The target was a protein from Nocardia cyriacigeorgica containing a resolvase/invertase-type recombinase catalytic domain. Its site consisted of a helical face and the neighbouring strands and loops, and the binder was a nanobody, numbered here sequentially along its chain. Nothing was measured experimentally: all structures and binding effects were computational predictions.

Target sequence: MKAVVYLNKSCCAKRRAGFEMEARAFAARRGYSVARTVIESDSDVLPWLLVKVQQLEVSAIVTPSLDHLAHRAQDVLARCDLLVVHPAGYLPRGTRLALLHPGGDA

Starting nanobody: DVQLVESGGGLVQAGGSLRLSCAASGFTFSSDFMYWGRQAPGKGREWVSGIANDGTNKAYASSVKGRFTISRDNAKNTLYLQMNNLKPEDTALYYCARDEGLSPDFEYWGQGTQVTVSS

Predicted starting complex, target first:
């Protein structure tokens, strides 16, 4: 199964290499082959990555924590599985996140 | 030799429309993901929109979603950007680029086409 490690540079400070190494090891222990690491800054490029993930049949995105995805974790789950290193977790594609009470706004 | 030639820029009033074209040569256009980027004076480069190799999946920056439409014609080796309801903040040099999927780096290959939106 193929995965992409995703890091947001604004969440890394001086720890980018450590986050990448940890995420790669986390994915490898779960049987994923990491095709590449994508490191983004303040750009709006995650939607573009998700087009490539879908078209190239990538099984999962791996990220050090949900903070790296900002408000877009649900967009990831619409396309593939999500592996989170801290706290350790596996979220299958299609999982609905209960981070905010969507019914509370209805 | 890979060549990307952008055209269709110009001066337009706010609320107006422009259609950008990118003529591609020197590679198998239909095998590559393509995107539009832009750079305003004094600002960093901004990814605007991208399209899958077969045209089926598209993505847009939040600032342009609903106003811009990316498309491609693989028979003509041409990438397009339809820009509607243009705003002064859309003023920038627009360029197209190829993306070889998960492995290659982002590259800017064209010289770009200037879009200037007056208020």
């Amino acid at each position: 199964m193929k995965a992409v490690v995703y890091l947001n540079k604004s969440c890394c400070a001086k720890r980018r290499a450590g986050f990448e190494m940890e995420a790669r090891a986390f994915a490898a222990r779960r049987g994923y082959s990491v095709a590449r690491t994508v490191i983004e800054s303040d750009s709006d490029v995650l939607p573009w990555l998700l087009v490539k993930v879908q078209q190239l049949e990538v099984s999962a995105i791996v990220t050090p924590s949900l903070d790296h995805l900002a408000h877009r974790a649900q967009d990831v789950l619409a396309r593939c599985d999500l592996l989170v290193v801290h706290p350790a977790g596996y979220l299958p594609r299609g999982t609905r996140l209960a981070l905010l009470h969507p019914g509370g706004d209805a | 030799d890979v060549q990307l030639v952008e055209s269709g820029g110009g001066l337009v009033q706010a609320g107006g429309s422009l259609r950008l074209s990118c003529a591609a040569s020197g590679f198998t256009f239909s095998s590559d993901f393509m995107y539009w980027g832009r750079q305003a004076p004094g600002k960093g480069r901004e990814w605007v929109s991208g399209i899958a190799n077969d045209g089926t999946n598209k993505a847009y920056a939040s600032s342009v979603k609903g106003r811009f439409t990316i498309s491609r014609d693989n028979a003509k080796n041409t990438l397009y950007l339809q820009m509607n309801n243009l705003k002064p903040e859309d003023t920038a040099l627009y360029y197209c680029a190829r993306d070889e999927g998960l492995s290659p780096d982002f590259e800017y290959w064209g010289q770009g086409t200037q879009v200037t939106v007056s208020s």

In the starting model, the nanobody's CDR1 and CDR2 loops lay against the target helix bearing W48, V51, K52 and Q55, while its framework reached target D44. CDR3 met the same helix and extended to target V4 and R36.

The first variant combined F33L/L102F. In CDR1, F33 had rested on target W48, K52, Q55 and L56; in CDR3, L102 had touched target V4 and L56 and made a backbone hydrogen bond to R36. Predicted binding with F33L/L102F improved greatly, and both substitutions were carried forward. L33 kept the same neighbours, while F102 added packing against target A35, R36 and V58. Binder Y35 met target W48, and around target Q55, backbone hydrogen bonds from binder S31 and N53 replaced earlier contacts from A52, N53 and D54. The ring probably filled its hydrophobic patch better and the smaller leucine may have let the loops settle, but this variant could not separate the two.

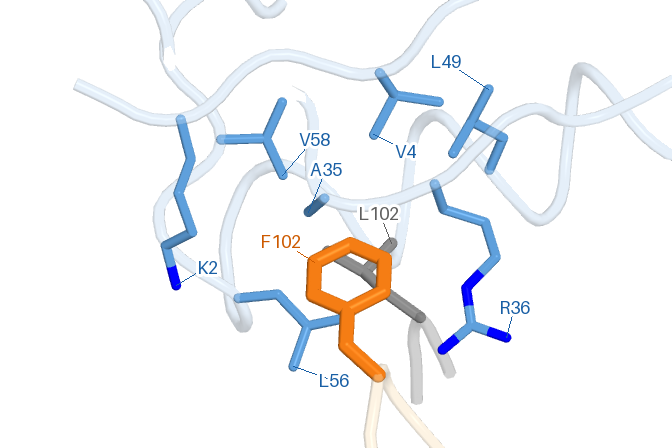
Binder L102F, with the old side chain gray, the new one orange and target residues, including V4, A35, R36, L56 and V58, blue. Only one of the repeated predictions is pictured each time, with dashes for its possible hydrogen bonds; the discussion ignores those that don't recur across predictions.

G50Y/K58G changed two CDR2 residues that had only grazed target W48 and V51, respectively. With this pair, the nanobody was expected to bind far less tightly. No reliable pose emerged. A tyrosine may not have fitted where glycine sat, though the loss of the lysine could also have mattered.

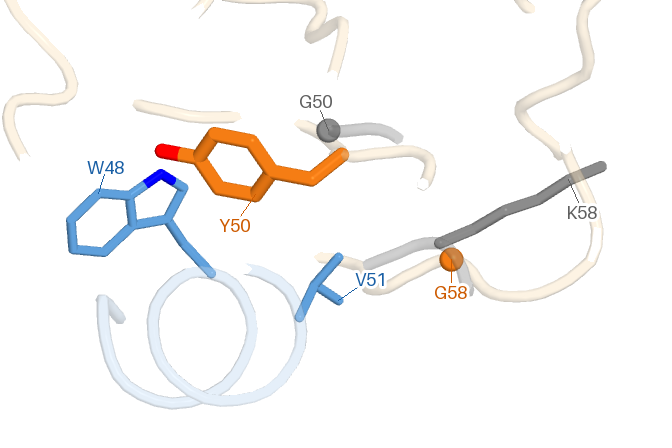
Binder G50Y/K58G beside target W48 and V51.

F102Y added a hydroxyl to the CDR3 ring lying against target V4, A35, R36, L56 and V58. Carrying F102Y, the nanobody was predicted to attach much less firmly. Tyrosine kept those neighbours but lost the backbone hydrogen bond to R36. A hydroxyl is costly to bury without a partner, and accommodating it may have shifted the loop.

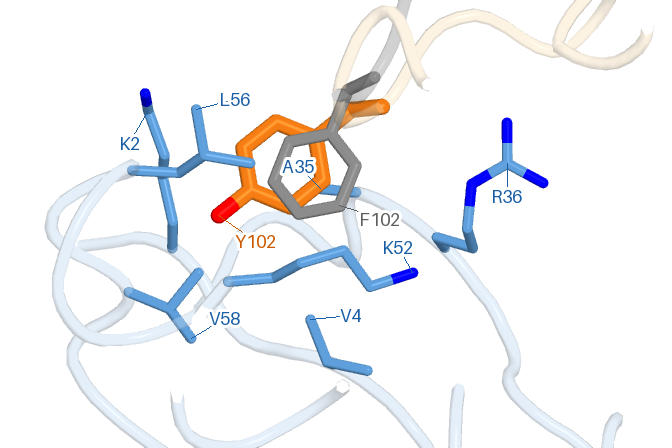
Binder F102Y among target residues including V4, A35, R36, L56 and V58.

In G50M/N53Y, both in CDR2, the glycine had brushed target W48, and the asparagine had met target Q55 through packing and a backbone hydrogen bond. Here computed binding went down sharply. The nanobody could not be placed with confidence, so crowding by either larger side chain remained only a possible cause.

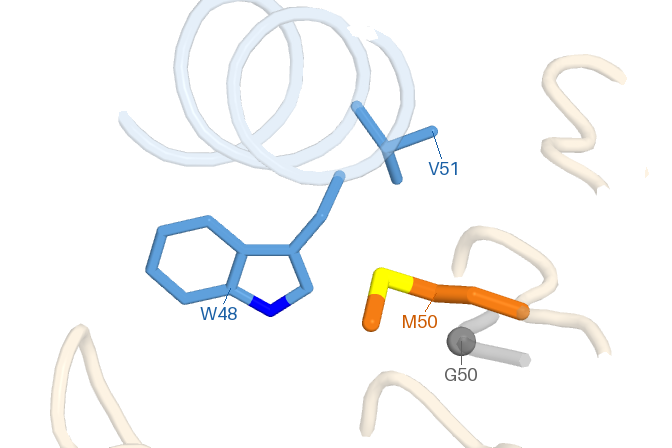
Binder G50M beside target W48 and V51.

F102Q put a polar amide in place of the ring covering the target patch around V4, L56 and V58. The substitution greatly reduced predicted affinity for the target. The modelling gave no dependable complex, but the result, like that for tyrosine, suggested that this patch preferred a wholly nonpolar partner.

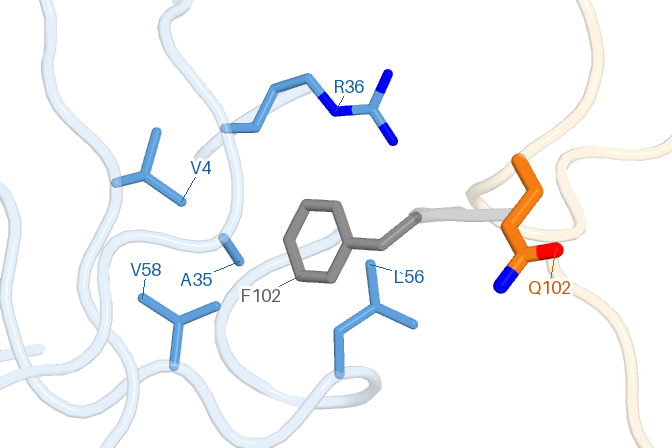
Binder F102Q, laid onto the earlier design's pose, with target V4, A35, R36, L56 and V58.

N57L replaced a CDR2 asparagine that had leaned on target V51. Modelled binding with N57L worsened. Leucine touched both V51 and Q54 of the target, so the contacts did not explain the decline; a polar residue may simply have suited this position better.

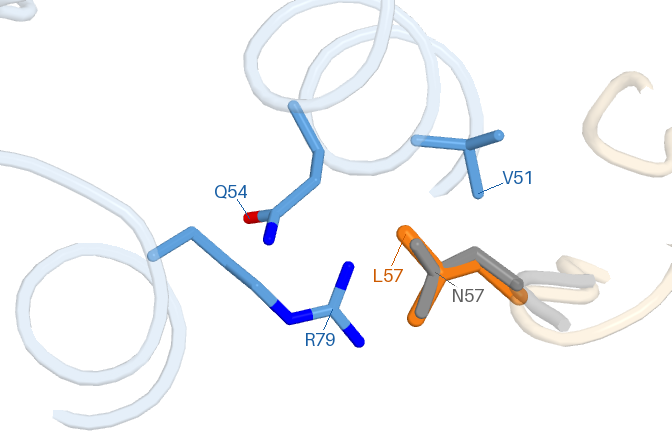
Binder N57L near target V51, Q54 and R79.

N53Y/F102G altered both the asparagine bonded to target Q55 and the ring on the target's V4 patch. With these substitutions, the nanobody was expected to bind much less tightly. Y53 still touched Q55, but the backbone bonds from binder positions 31 and 53 disappeared, and G102 made only glancing contact with target R36. New packing of binder A52 on target Q55 and binder D99 on target K52 evidently did not compensate. Either the uncovered patch or the lost bonds could have been responsible.

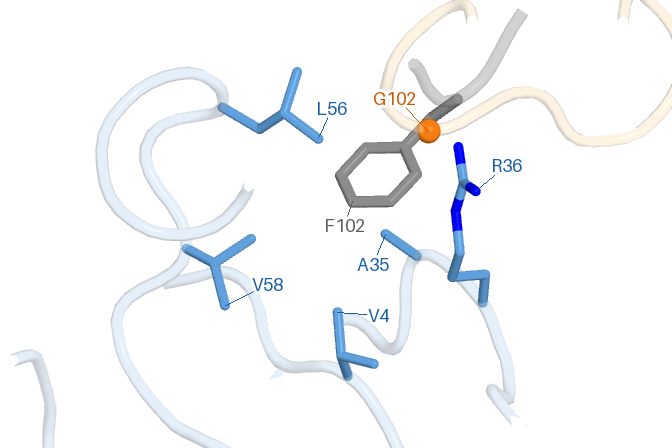
Binder F102G with target V4, A35, R36, L56 and V58.

D99V removed a CDR3 aspartate that had packed against target W48, hydrogen-bonded to it and formed a salt bridge with target K52. Carrying D99V, the nanobody was predicted to attach far less firmly. No trustworthy pose was found. Valine could supply neither the charge nor the side-chain hydrogen bond, which was the likely reason.

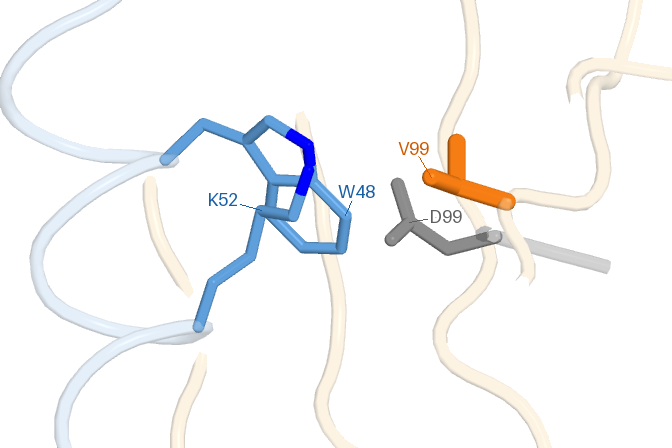
Binder D99V beside target W48 and K52.

S103D changed a CDR3 serine that had scarcely reached target R36. Computed binding went up, and S103D joined F33L/L102F in the best design so far. The aspartate itself still only skimmed R36, but binder E100 now packed against that arginine. The benefit may have been indirect, through added negative charge near a positive side chain or a small adjustment of the loop.

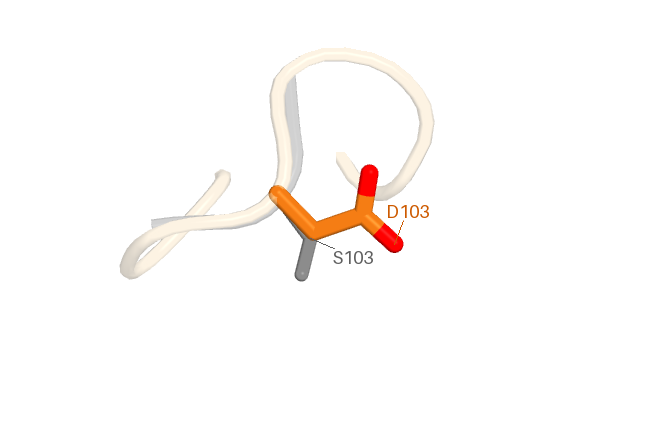
Binder S103D, with no target residue close enough to be drawn.

S31D replaced the CDR1 serine that had made a backbone hydrogen bond to target Q55. The substitution was roughly neutral for predicted affinity and was not kept. The bond persisted, plausibly because it did not depend on the side chain at 31. A new hydrogen bond from binder N57 to target R79 brought no evident net gain.

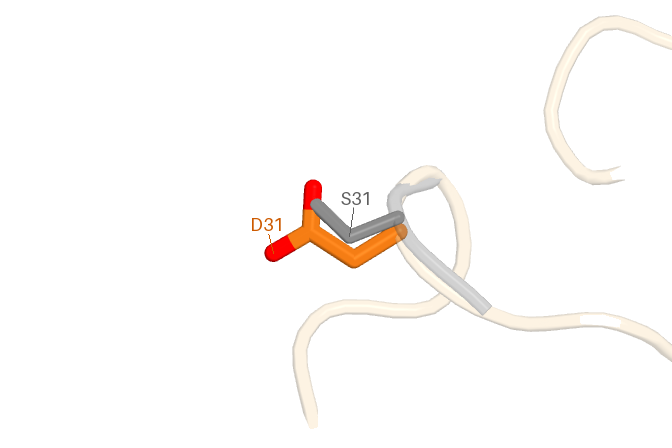
Binder S31D, with no target residue near enough to be shown.

A59G/G101S changed a CDR2 alanine seated on target P47 and W48 and a CDR3 glycine whose backbone had bonded to target R36. Predicted binding with this pair worsened. G59 merely brushed target V51, and S101 had no stable contact. Binder E100 lost its packing and salt bridge with R36, although binder W47 gained contact with target P47. Removing the alanine's methyl, disturbing a loop that relied on glycine's flexibility, or both could have accounted for the loss.

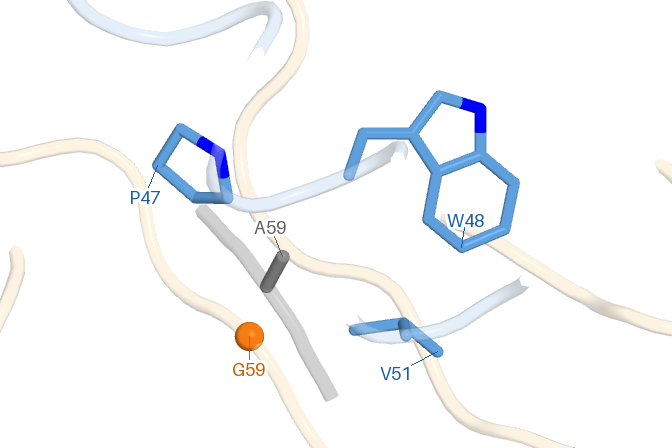
Binder A59G with target P47, W48 and V51.

G50Y/P104W introduced large aromatics where CDR2 had lightly touched target W48 and CDR3 had lightly touched target R36. With both, the nanobody was expected to bind far less tightly. Its placement was uncertain. Sparse contact had perhaps not meant spare room, and the proline may also have helped to shape CDR3.

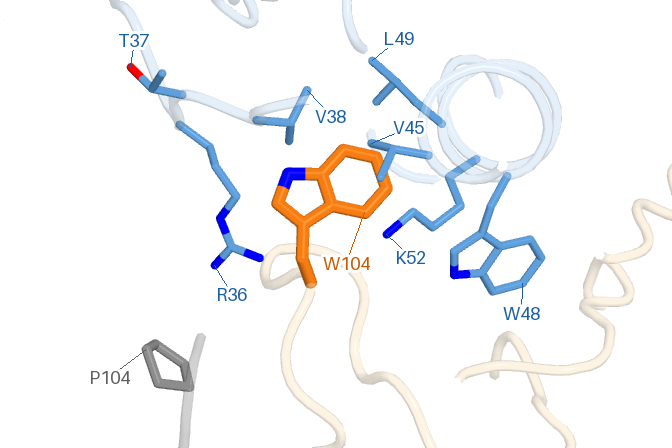
Binder P104W, laid onto the earlier design's pose, with target residues including R36, W48 and K52.

L33F restored the original CDR1 residue where leucine had contacted target W48, K52, Q55 and L56. Carrying L33F, the nanobody was predicted to attach much less firmly. The ring had the same neighbours, but binder S31 and N53 lost their backbone bonds to Q55, which instead met binder A52, D54 and T56. This single change showed that leucine mattered in its own right, probably by allowing the adjacent loops to seat around Q55.

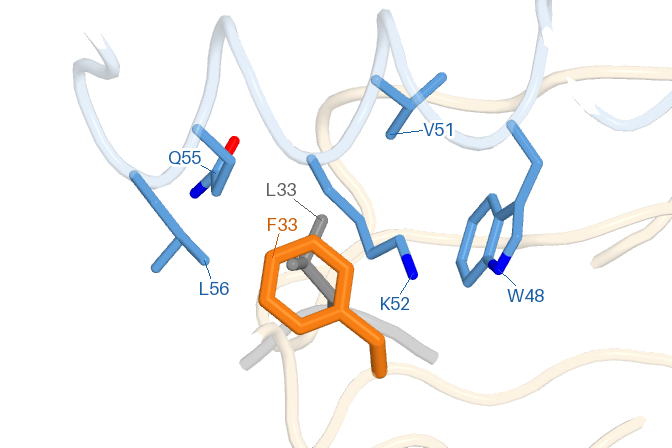
Binder L33F against target W48, V51, K52, Q55 and L56.

L33H placed histidine at the same position, where leucine had lain between target W48 and L56. Computed binding went down steeply. No convincing pose resulted. Histidine is flat and rigid like phenylalanine, and more polar, so the two results suggested a preference for a compact aliphatic side chain.

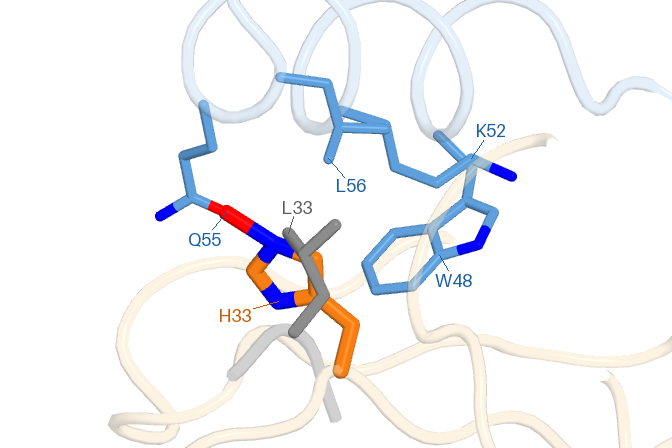
Binder L33H with target W48, K52, Q55 and L56.

A52L/D99W enlarged a CDR2 alanine at the fringe of target V51 and Q55 and replaced the aspartate paired with target W48 and K52. These substitutions greatly reduced predicted affinity. The complex could not be modelled reliably. Loss of the carboxylate was a plausible cause, as with D99V, although added bulk at either position may have contributed.

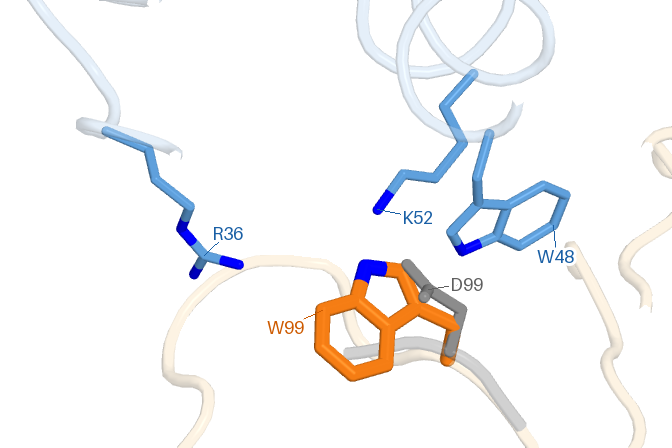
Binder D99W, laid onto the earlier design's pose, with target R36, W48 and K52.

D99V/G101Y removed that same partner of target W48 and K52, along with the glycine bonded to target R36. Modelled binding with this pair worsened greatly, and no credible pose was obtained. D99V alone had already been very unfavourable, so the tyrosine's effect could not be judged.

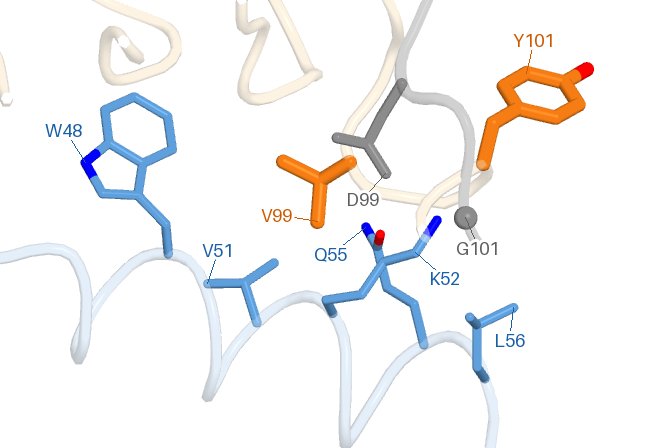
Binder D99V/G101Y with target W48, V51, K52, Q55 and L56.

The best design overall carried F33L/L102F/S103D. It had a confidently modelled interface and was predicted to bind far better than the starting nanobody.

Final nanobody: DVQLVESGGGLVQAGGSLRLSCAASGFTFSSDLMYWGRQAPGKGREWVSGIANDGTNKAYASSVKGRFTISRDNAKNTLYLQMNNLKPEDTALYYCARDEGFDPDFEYWGQGTQVTVSS

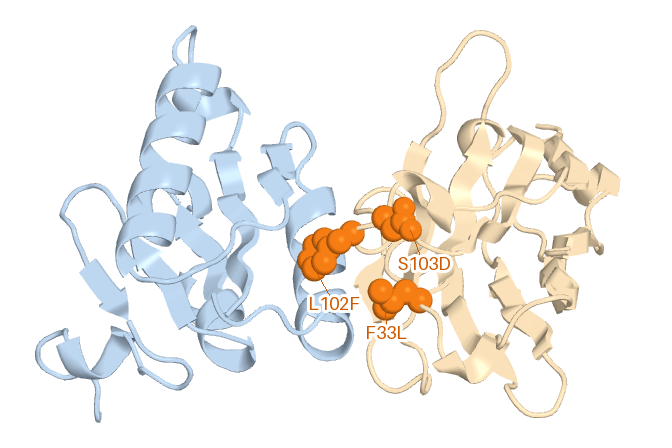
The whole final complex, with the target pale blue, the binder pale orange and the side chains that differ from the start as orange spheres.

The predictions favoured a binder with leucine at 33 against the target helix, phenylalanine at 102 on the patch around target V4, L56 and V58, and aspartate at 99 to pair with target W48 and K52. Near target R36 they favoured an acidic CDR3, with D103 close by, E100 forming a salt bridge and G101 providing a backbone hydrogen bond. Backbone bonds from binder S31 and N53 to target Q55 accompanied the better designs, as did binder N57 on target V51 and binder A59 on target P47 and W48. The changes to avoid were rings at 33, polar groups at 102, loss of the carboxylate at 99 and leucine at 57. Bulky residues at binder positions 50, 52, 53 and 104 also warranted caution, though they were tried only alongside other substitutions.